Mutating a minibinder against a CopG family protein

The target was a ribbon-helix-helix protein of the CopG family from Herbaspirillum.

Target sequence: MPTLSKHVSRPHTDTSVAVTFRLEADEEQRLAELARQDLRTRSSFVRLLILRGMAAYDKDVKAGRA

Starting binder sequence: MSREVEVTLTISASDRGASLRPQLGDDQARIRLASPSESADELVDEHERGVMPAIRVAREEYGIDLSAMEEQIRAAFRRLREALAERARRS

Computed backbone of the complex, before any changes:
């Protein structure tokens, strides 16, 4: 069990914030359609897109393109 | 005529780690990050770096054009950086 440095320090990132934006209805409908085709909920499909984006970014960093 | 749907990306950080939660309506998912970042700027950069390439992935792999919301996402991350910087100055 780590006991020392993590809970001694109070980083300013110890918080929860939200980033909110809107999809137009046709964008949401297209997203929902694609999610259904991939057997996922809409939020799970957005999660998949983000994970693939993170993987793509990591690959670019390893190749020296980021 | 268009009915808009709100997407919320909740960014959380604590001494136990960090996570990102995409939510559409009452439906949500979670991405857990391995460890907390060193600073607020690095934390926000890490999350933005995942979200912005997702727009490219959506277009290239799934044929969905999300470019119309790209500016909203960039503006939201700018506001997040400003809020965290302001909080740090008050601490």
């Amino acid at each position: 069990m780590p006991t020392l440095s993590k809970h001694v320090s109070r980083p300013h990132t110890d918080t929860s914030v939200a980033v909110t934006f809107r999809l137009e209805a046709d964008e949401e409908q297209r997203l929902a359609e694609l999610a259904r085709q991939d057997l996922r909920t809409r939020s799970s499909f957005v999660r998949l897109l983000i994970l693939r984006g993170m993987a793509a970014y990591d690959k670019d960093v390893k190749a020296g393109r980021a | 005529m268009s009915r808009e749907v709100e997407v919320t990306l909740t960014i959380s950080a604590s001494d136990r780690g960090a996570s990102l939660r995409p939510q559409l309506g009452d439906d949500q998912a979670r991405i857990r990050l391995a460890s907390p970042s060193e600073s607020a700027d690095e934390l926000v950069d890490e999350h933005e770096r995942g979200v912005m390439p997702a727009i490219r992935v959506a277009r290239e792999e799934y044929g969905i054009d999300l470019s119309a919301m790209e500016e909203q996402i960039r503006a939201a991350f700018r506001r997040l950086r400003e809020a965290l910087a302001e909080r740090a100055r008050r601490s």

All structures and binding effects here were computed rather than measured.

The first candidate carried p.Leu24Tyr in the binder's second strand, where leucine lay against target Arg42 and Ser43 and made a backbone hydrogen bond to Ser43. Predicted binding went down, and the starting design remained the parent sequence. The variant could not be placed reliably on the target, perhaps because the aromatic ring was too bulky for this spot.

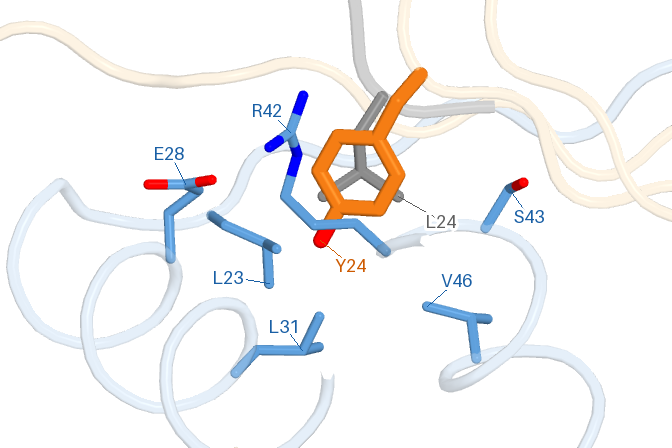
p.Leu24Tyr near target Arg42, Ser43 and Val46, with the old side chain in gray, the new one in orange and target residues in blue. Dashes in these pictures mark polar contacts in a single prediction; a bond that most other predictions lack is treated as absent in the text.

Next came p.Gly50Ala and p.Ala54Gly in the binder's first helix, with p.Leu80Met in its second. Gly50 had grazed target Ile50, Gly53 and Met54, Ala54 had met target Leu49 and Ile50, and Leu80 had touched target Val17. With these mutations, the binder likely ranked below the parent sequence. Its position was uncertain, and no single mutation could be blamed.

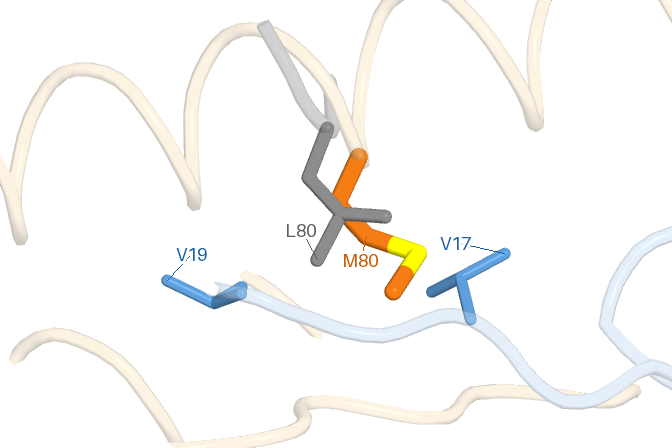
p.Leu80Met near target Val17 and Val19, with the variant laid onto the parent's pose.

The mutation p.Leu9Met altered the binder's first strand, where leucine shared a backbone hydrogen bond with target Val19 and rested on target Phe21. Scored against the parent sequence, its predicted binding was worse. No dependable complex emerged. Methionine is also hydrophobic, so leucine's branched shape may have mattered.

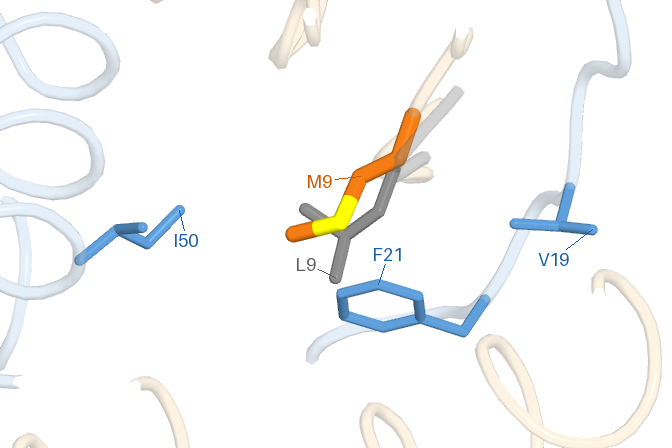
p.Leu9Met with target Val19, Phe21 and Ile50.

In a binder loop, p.Asp27Thr replaced an aspartate that hydrogen-bonded to target Ser43 through both backbone and side chain. Against the parent sequence, modelled binding was weaker, and the docking became uncertain. Threonine removed a negative charge near target Arg42, a plausible cost.

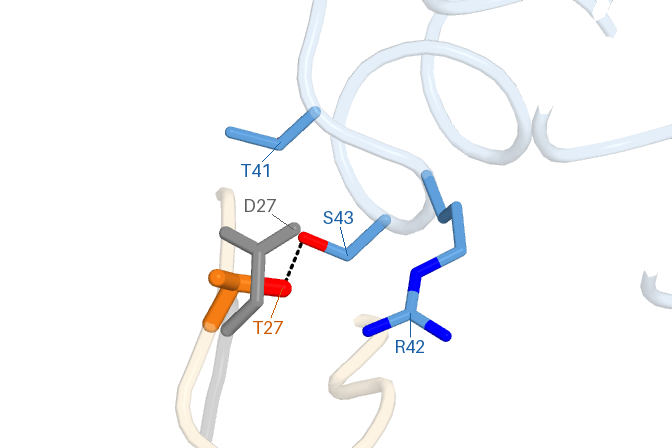
p.Asp27Thr with target Thr41, Arg42 and Ser43.

Another candidate combined p.Leu9Ser, p.Pro22Gln and p.Gln72Leu. Binder Leu9 and the second helix's Gln72 had both touched target Phe21, while Pro22, in the second strand, had met target Val46 and Arg47. Adding these mutations was expected to weaken binding. No clear binding mode was found. Lost hydrophobic contact at positions 9 and 22 could explain this, although neither mutation was isolated.

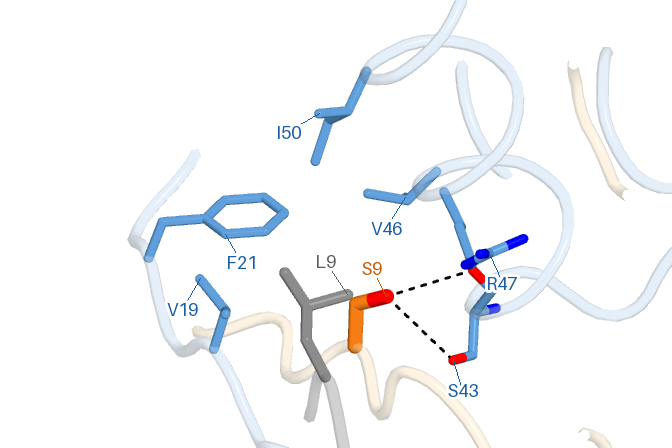
p.Leu9Ser with target Val19, Phe21, Val46 and Ile50.

The pair p.Leu9Lys and p.Tyr62Leu changed the same strand leucine and a tyrosine in the binder's first helix. That tyrosine had nestled against target Leu34, Phe45 and Leu49 and hydrogen-bonded to target Arg52. Predicted binding fell, again without a trustworthy placement. Lysine brought charge to a hydrophobic position, and leucine lacked tyrosine's ring and hydroxyl, so either could have hurt.

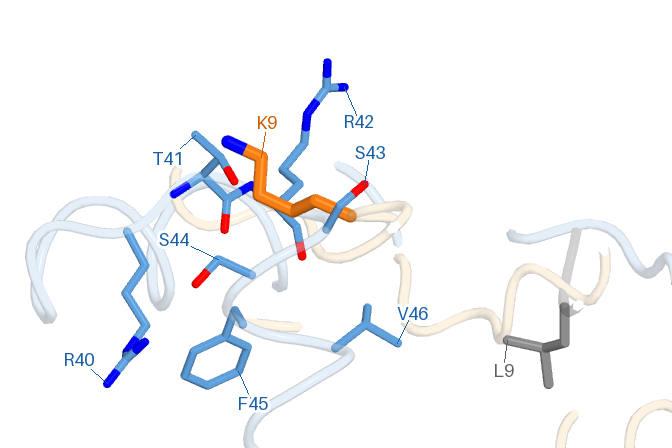
p.Leu9Lys with target Arg42, Ser43, Phe45 and Val46, with the variant laid onto the parent's pose.

Two binder isoleucines changed in p.Ile11Leu and p.Ile31Leu. Ile11 had paired its backbone with target Val17, and Ile31, in a loop, had leaned on target Arg47, Ile50 and Leu51. This candidate probably ranked below the parent sequence as a binder. Its pose was unresolved. Moving a side chain's branch point changes its fit and its preference for strands, which may have mattered here.

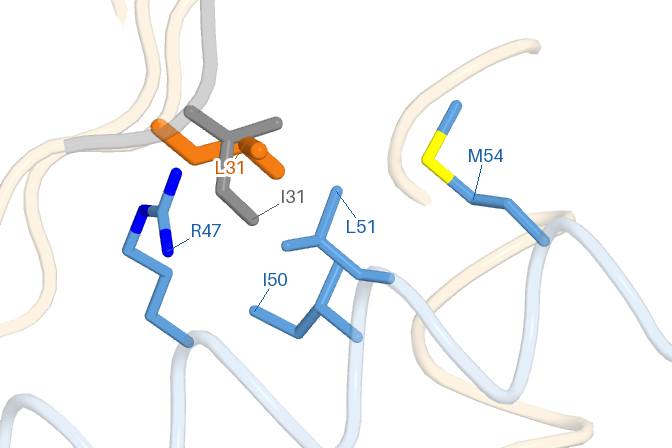
p.Ile31Leu with target Arg47, Ile50, Leu51 and Met54.

The mutation p.Asp27Glu lengthened the binder's loop aspartate, which had bonded to target Ser43. Its computed binding was judged better, and it became the parent sequence. Glu27 lay against target Thr41 and Arg42, hydrogen-bonded to the Arg42 backbone and formed a salt bridge with that arginine. The extra methylene probably brought the charge within reach. Elsewhere, binder Phe77 met target Val19, while binder Arg87 lost its hydrogen bond to target Thr15.

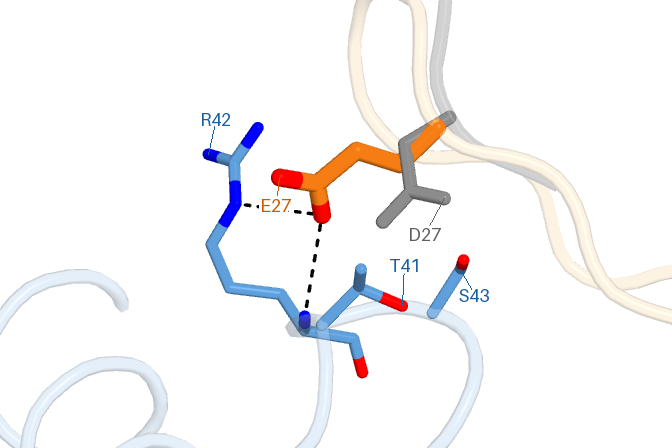
p.Asp27Glu with target Thr41, Arg42 and Ser43.

On that background came p.Leu24Val, p.Ala29Ser and p.Gln72Ala. Binder Leu24 had contacted target Arg42 and Ser43, the loop residue Ala29 had touched target Ser43 and Arg47, and Gln72 had met target Phe21 and the Arg22 backbone. The modelled binding was stronger, so all three entered the parent sequence. Ser29 added hydrogen bonds to target Ser43 and the Ser44 backbone. Val24 kept its neighbours but lost a backbone hydrogen bond to Arg42, and Ala72 traded its hydrogen bond for contact with target Val19. The new hydroxyl was an appealing explanation, but the credit could not be divided.

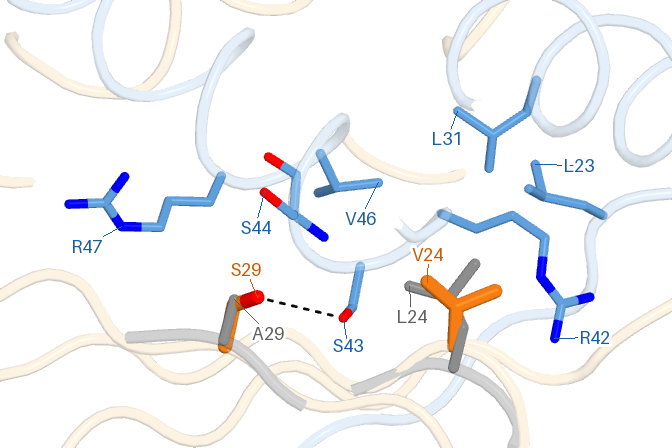
p.Leu24Val and p.Ala29Ser with target Arg42, Ser43, Ser44 and Arg47.

The next candidate combined p.Val7Leu, p.Tyr62Trp and p.Ile64Met. In the binder's first strand, Val7 had touched target Phe21 and Leu23. Tyr62 had occupied its patch beside target Arg52, and the loop residue Ile64 had met target Arg30, Leu31 and Leu34. These mutations were expected to make binding far weaker. Leu7 kept its backbone pairing but shifted its side chain from Phe21 toward target Val46. Trp62 lost the hydrogen bond to Arg52, while Met64 kept the same partners. The patch may have suited the original shapes better.

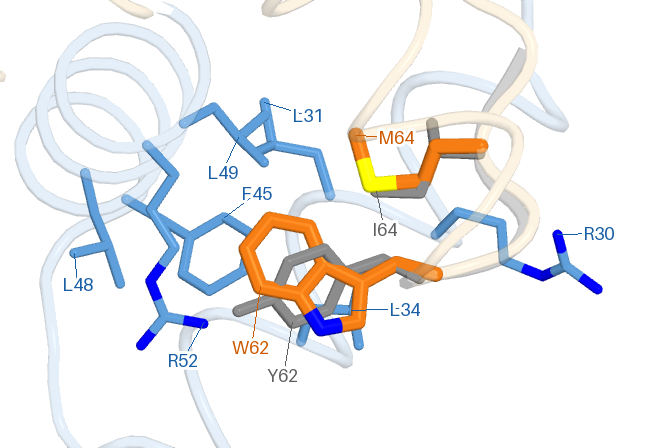
p.Tyr62Trp and p.Ile64Met with target Leu31, Leu34, Phe45, Leu49 and Arg52.

Then p.Glu27Asp was tried with p.Leu66Thr and p.Arg81Lys. Binder Glu27 had held the salt bridge to target Arg42, Leu66 had reached from a loop to target Leu23, and Arg81, in the second helix, had no lasting target contact. Predicted binding dropped sharply, with no convincing complex. Shortening the acid reversed an earlier gain, but aspartate had allowed docking in the starting design, so the other mutations may have contributed.

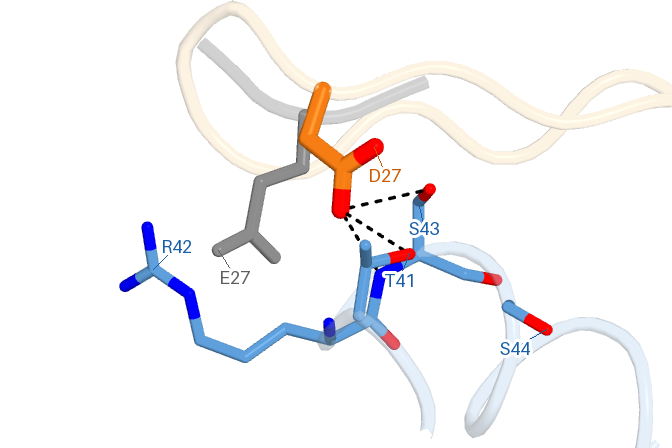
p.Glu27Asp with target Thr41, Arg42, Ser43 and Ser44.

The following pair was p.Ile11Val and p.Asp15Asn. Binder Ile11 had shared a backbone hydrogen bond with target Val17, and the loop residue Asp15 had no regular partner on the target. With these mutations, the binder likely ranked above the parent sequence, and it took over that role. Val11 preserved the pairing, and Asn15 only brushed target Thr13. Valine kept isoleucine's strand-friendly branching, but the contacts did not clearly explain the gain.

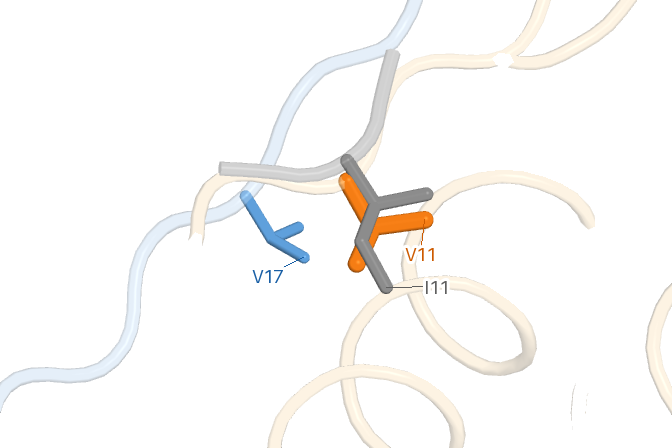
p.Ile11Val with target Val17.

Another candidate brought p.Glu6Asp, p.Asp45Glu and p.Met69His. Binder Glu6, in the first strand, had touched target Thr20, and Met69, in the second helix, had touched target Phe21. Asp45, in the first helix, had no steady partner. Computed binding was judged worse than the parent sequence's. Asp6 gained a salt bridge to target Arg22, His69 stayed on Phe21, and Glu45 remained unengaged. However, binder Ser29 lost its hydrogen bonds to target Ser43 and Ser44, which may have outweighed the new bridge.

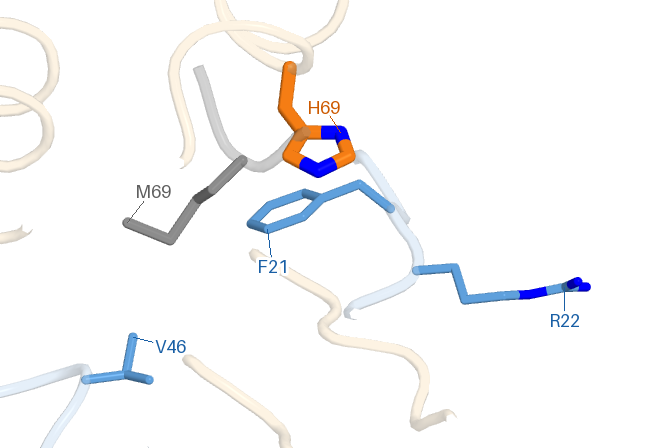
p.Met69His with target Phe21, Arg22 and Val46.

The mutations p.Glu4Pro and p.Pro22Ile came together. Binder Glu4, just before the first strand, had formed a salt bridge with target Arg22 while sitting near the like-charged target Glu24. Binder Pro22 had touched target Val46. Against the parent sequence, predicted binding was weaker. Pro4 added contact with target Ala25 but gave up the salt bridge, and Ile22 spread onto target Ser43, Arg47 and Ile50. The broader contact apparently did not make up for losing the charge pair or the proline's rigidity.

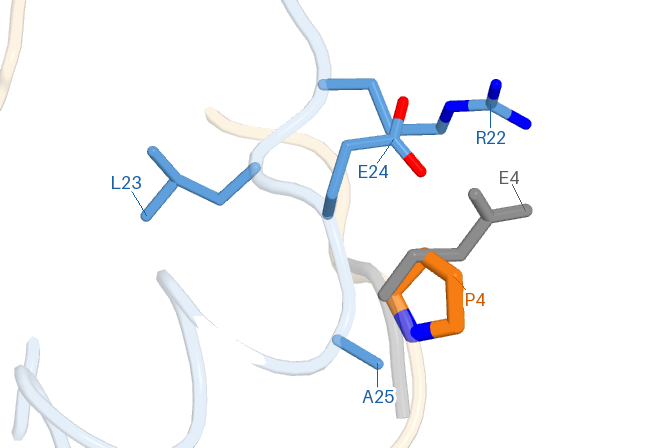
p.Glu4Pro with target Arg22, Leu23, Glu24 and Ala25.

Next, p.Glu46Arg joined p.Met69His and p.Leu80Phe. Glu46, in the binder's first helix, had hydrogen-bonded to target Tyr57, while Met69 had touched target Phe21 and Leu80 target Thr15. Adding these mutations was expected to weaken binding greatly. Arg46 left Tyr57 for target Met54, and Phe80 moved to target Val17. His69 added contact with target Leu23 and a hydrogen bond to target Glu27. Binder Gly50 lost its backbone bond to Met54, so disruption along the first helix was one possible cause.

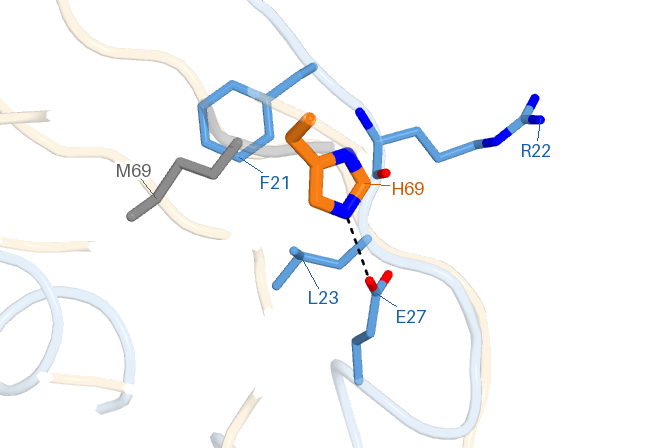
p.Met69His with target Phe21, Arg22, Leu23 and Glu27, with the old binder laid onto the new pose.

A further candidate carried p.Glu6Arg, p.Arg49Lys and p.Ala83Leu. Binder Glu6 had touched target Thr20, Arg49 in the first helix had rested on target Tyr57, and Ala83 in the second had skimmed target Thr15 and Val17. Modelled binding went down steeply. Lys49 stayed on Tyr57 and Leu83 settled on Thr15, but Arg6 put a positive charge beside target Arg22. Repulsion may have contributed, although the candidate with aspartate there had also fallen short.

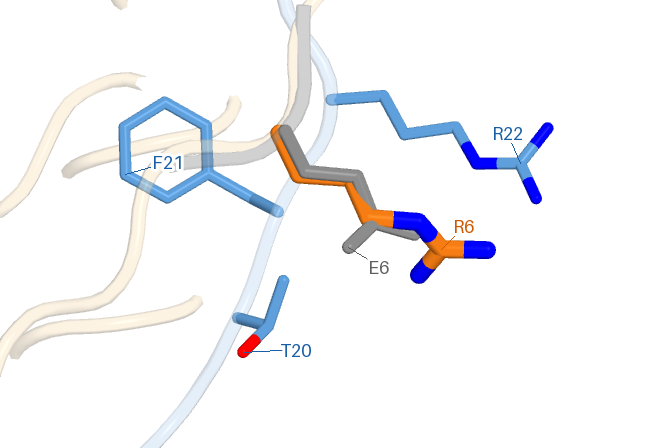
p.Glu6Arg with target Thr20, Phe21 and Arg22.

The pair p.Arg32Lys and p.Ala76Met altered a binder loop residue that lightly touched target Met54 and a second-helix residue that met target Val19. This candidate likely ranked alongside the parent sequence as a binder, and it was not carried forward. Both new side chains kept the same partners, suggesting some tolerance at these positions.

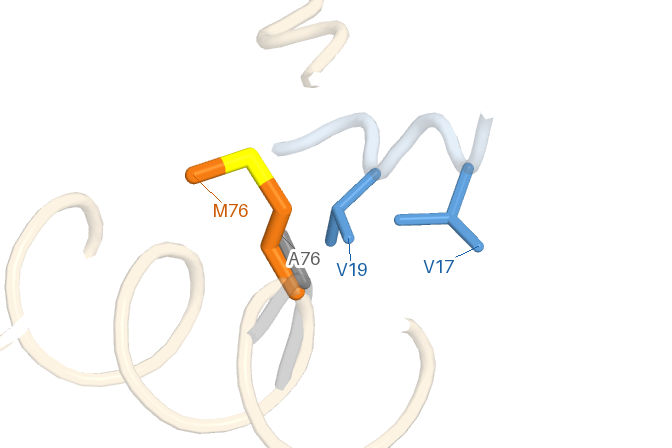
p.Ala76Met with target Val17 and Val19.

The mutation p.Glu27Ser replaced the binder glutamate that contacted target Thr41, Arg42 and Ser43. Its predicted binding was judged far worse than the parent sequence's. Serine made no persistent target contact, probably because it had neither the reach nor the charge. As a lone mutation, it gave clear support for the importance of Glu27.

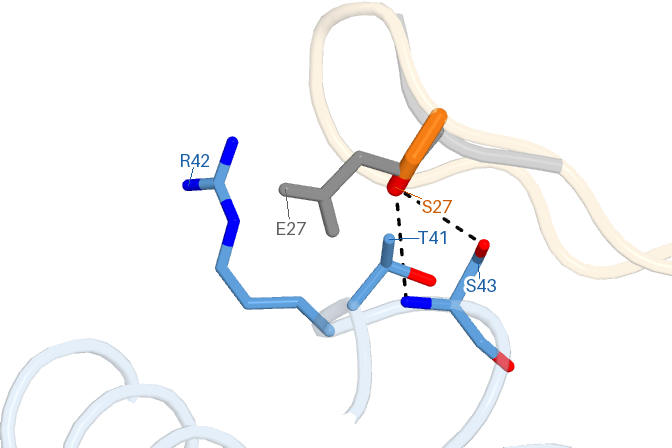
p.Glu27Ser with target Thr41, Arg42 and Ser43.

The best design overall carried p.Ile11Val, p.Asp15Asn, p.Leu24Val, p.Asp27Glu, p.Ala29Ser and p.Gln72Ala. It was predicted to bind far better than the starting design, with a confidently modelled interface.

Final binder sequence: MSREVEVTLTVSASNRGASLRPQVGDEQSRIRLASPSESADELVDEHERGVMPAIRVAREEYGIDLSAMEEAIRAAFRRLREALAERARRS

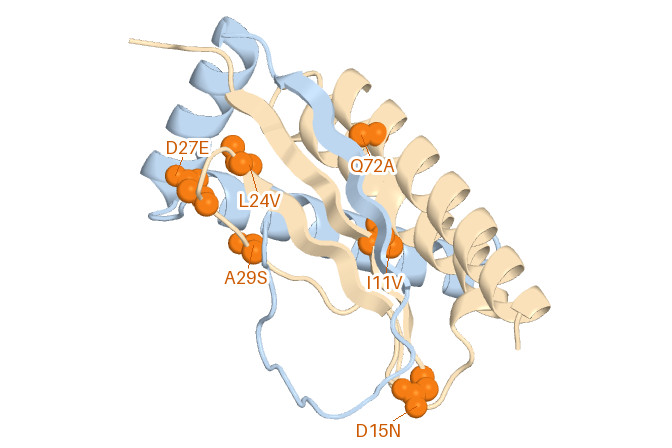
The final complex, with the target in pale blue, the binder in pale orange and side chains that differ from the start as orange spheres.

The predictions favored a binder that paired a strand with the target's Thr15 to Leu23 stretch and covered Val19 and Phe21 with hydrophobic side chains. On that binder strand, the preferred design had valine at positions 7 and 11 and leucine at 9, where even methionine was disfavored. The clearest preference was for glutamate at binder position 27, long enough to pair with target Arg42. Nearby, the favored combination had a compact valine at 24 and a serine at 29 bonding to target Ser43 and Ser44.

Evidence for the remaining contacts came from grouped mutations and was less certain. It favored keeping binder Tyr62 against target Leu34, Phe45, Leu49 and Arg52, binder Glu46 against target Tyr57, and binder Glu4 against target Arg22. The predictions argued against tyrosine at binder position 24 and short neutral residues at 27, and more tentatively against histidine at 69 or a positive charge beside target Arg22.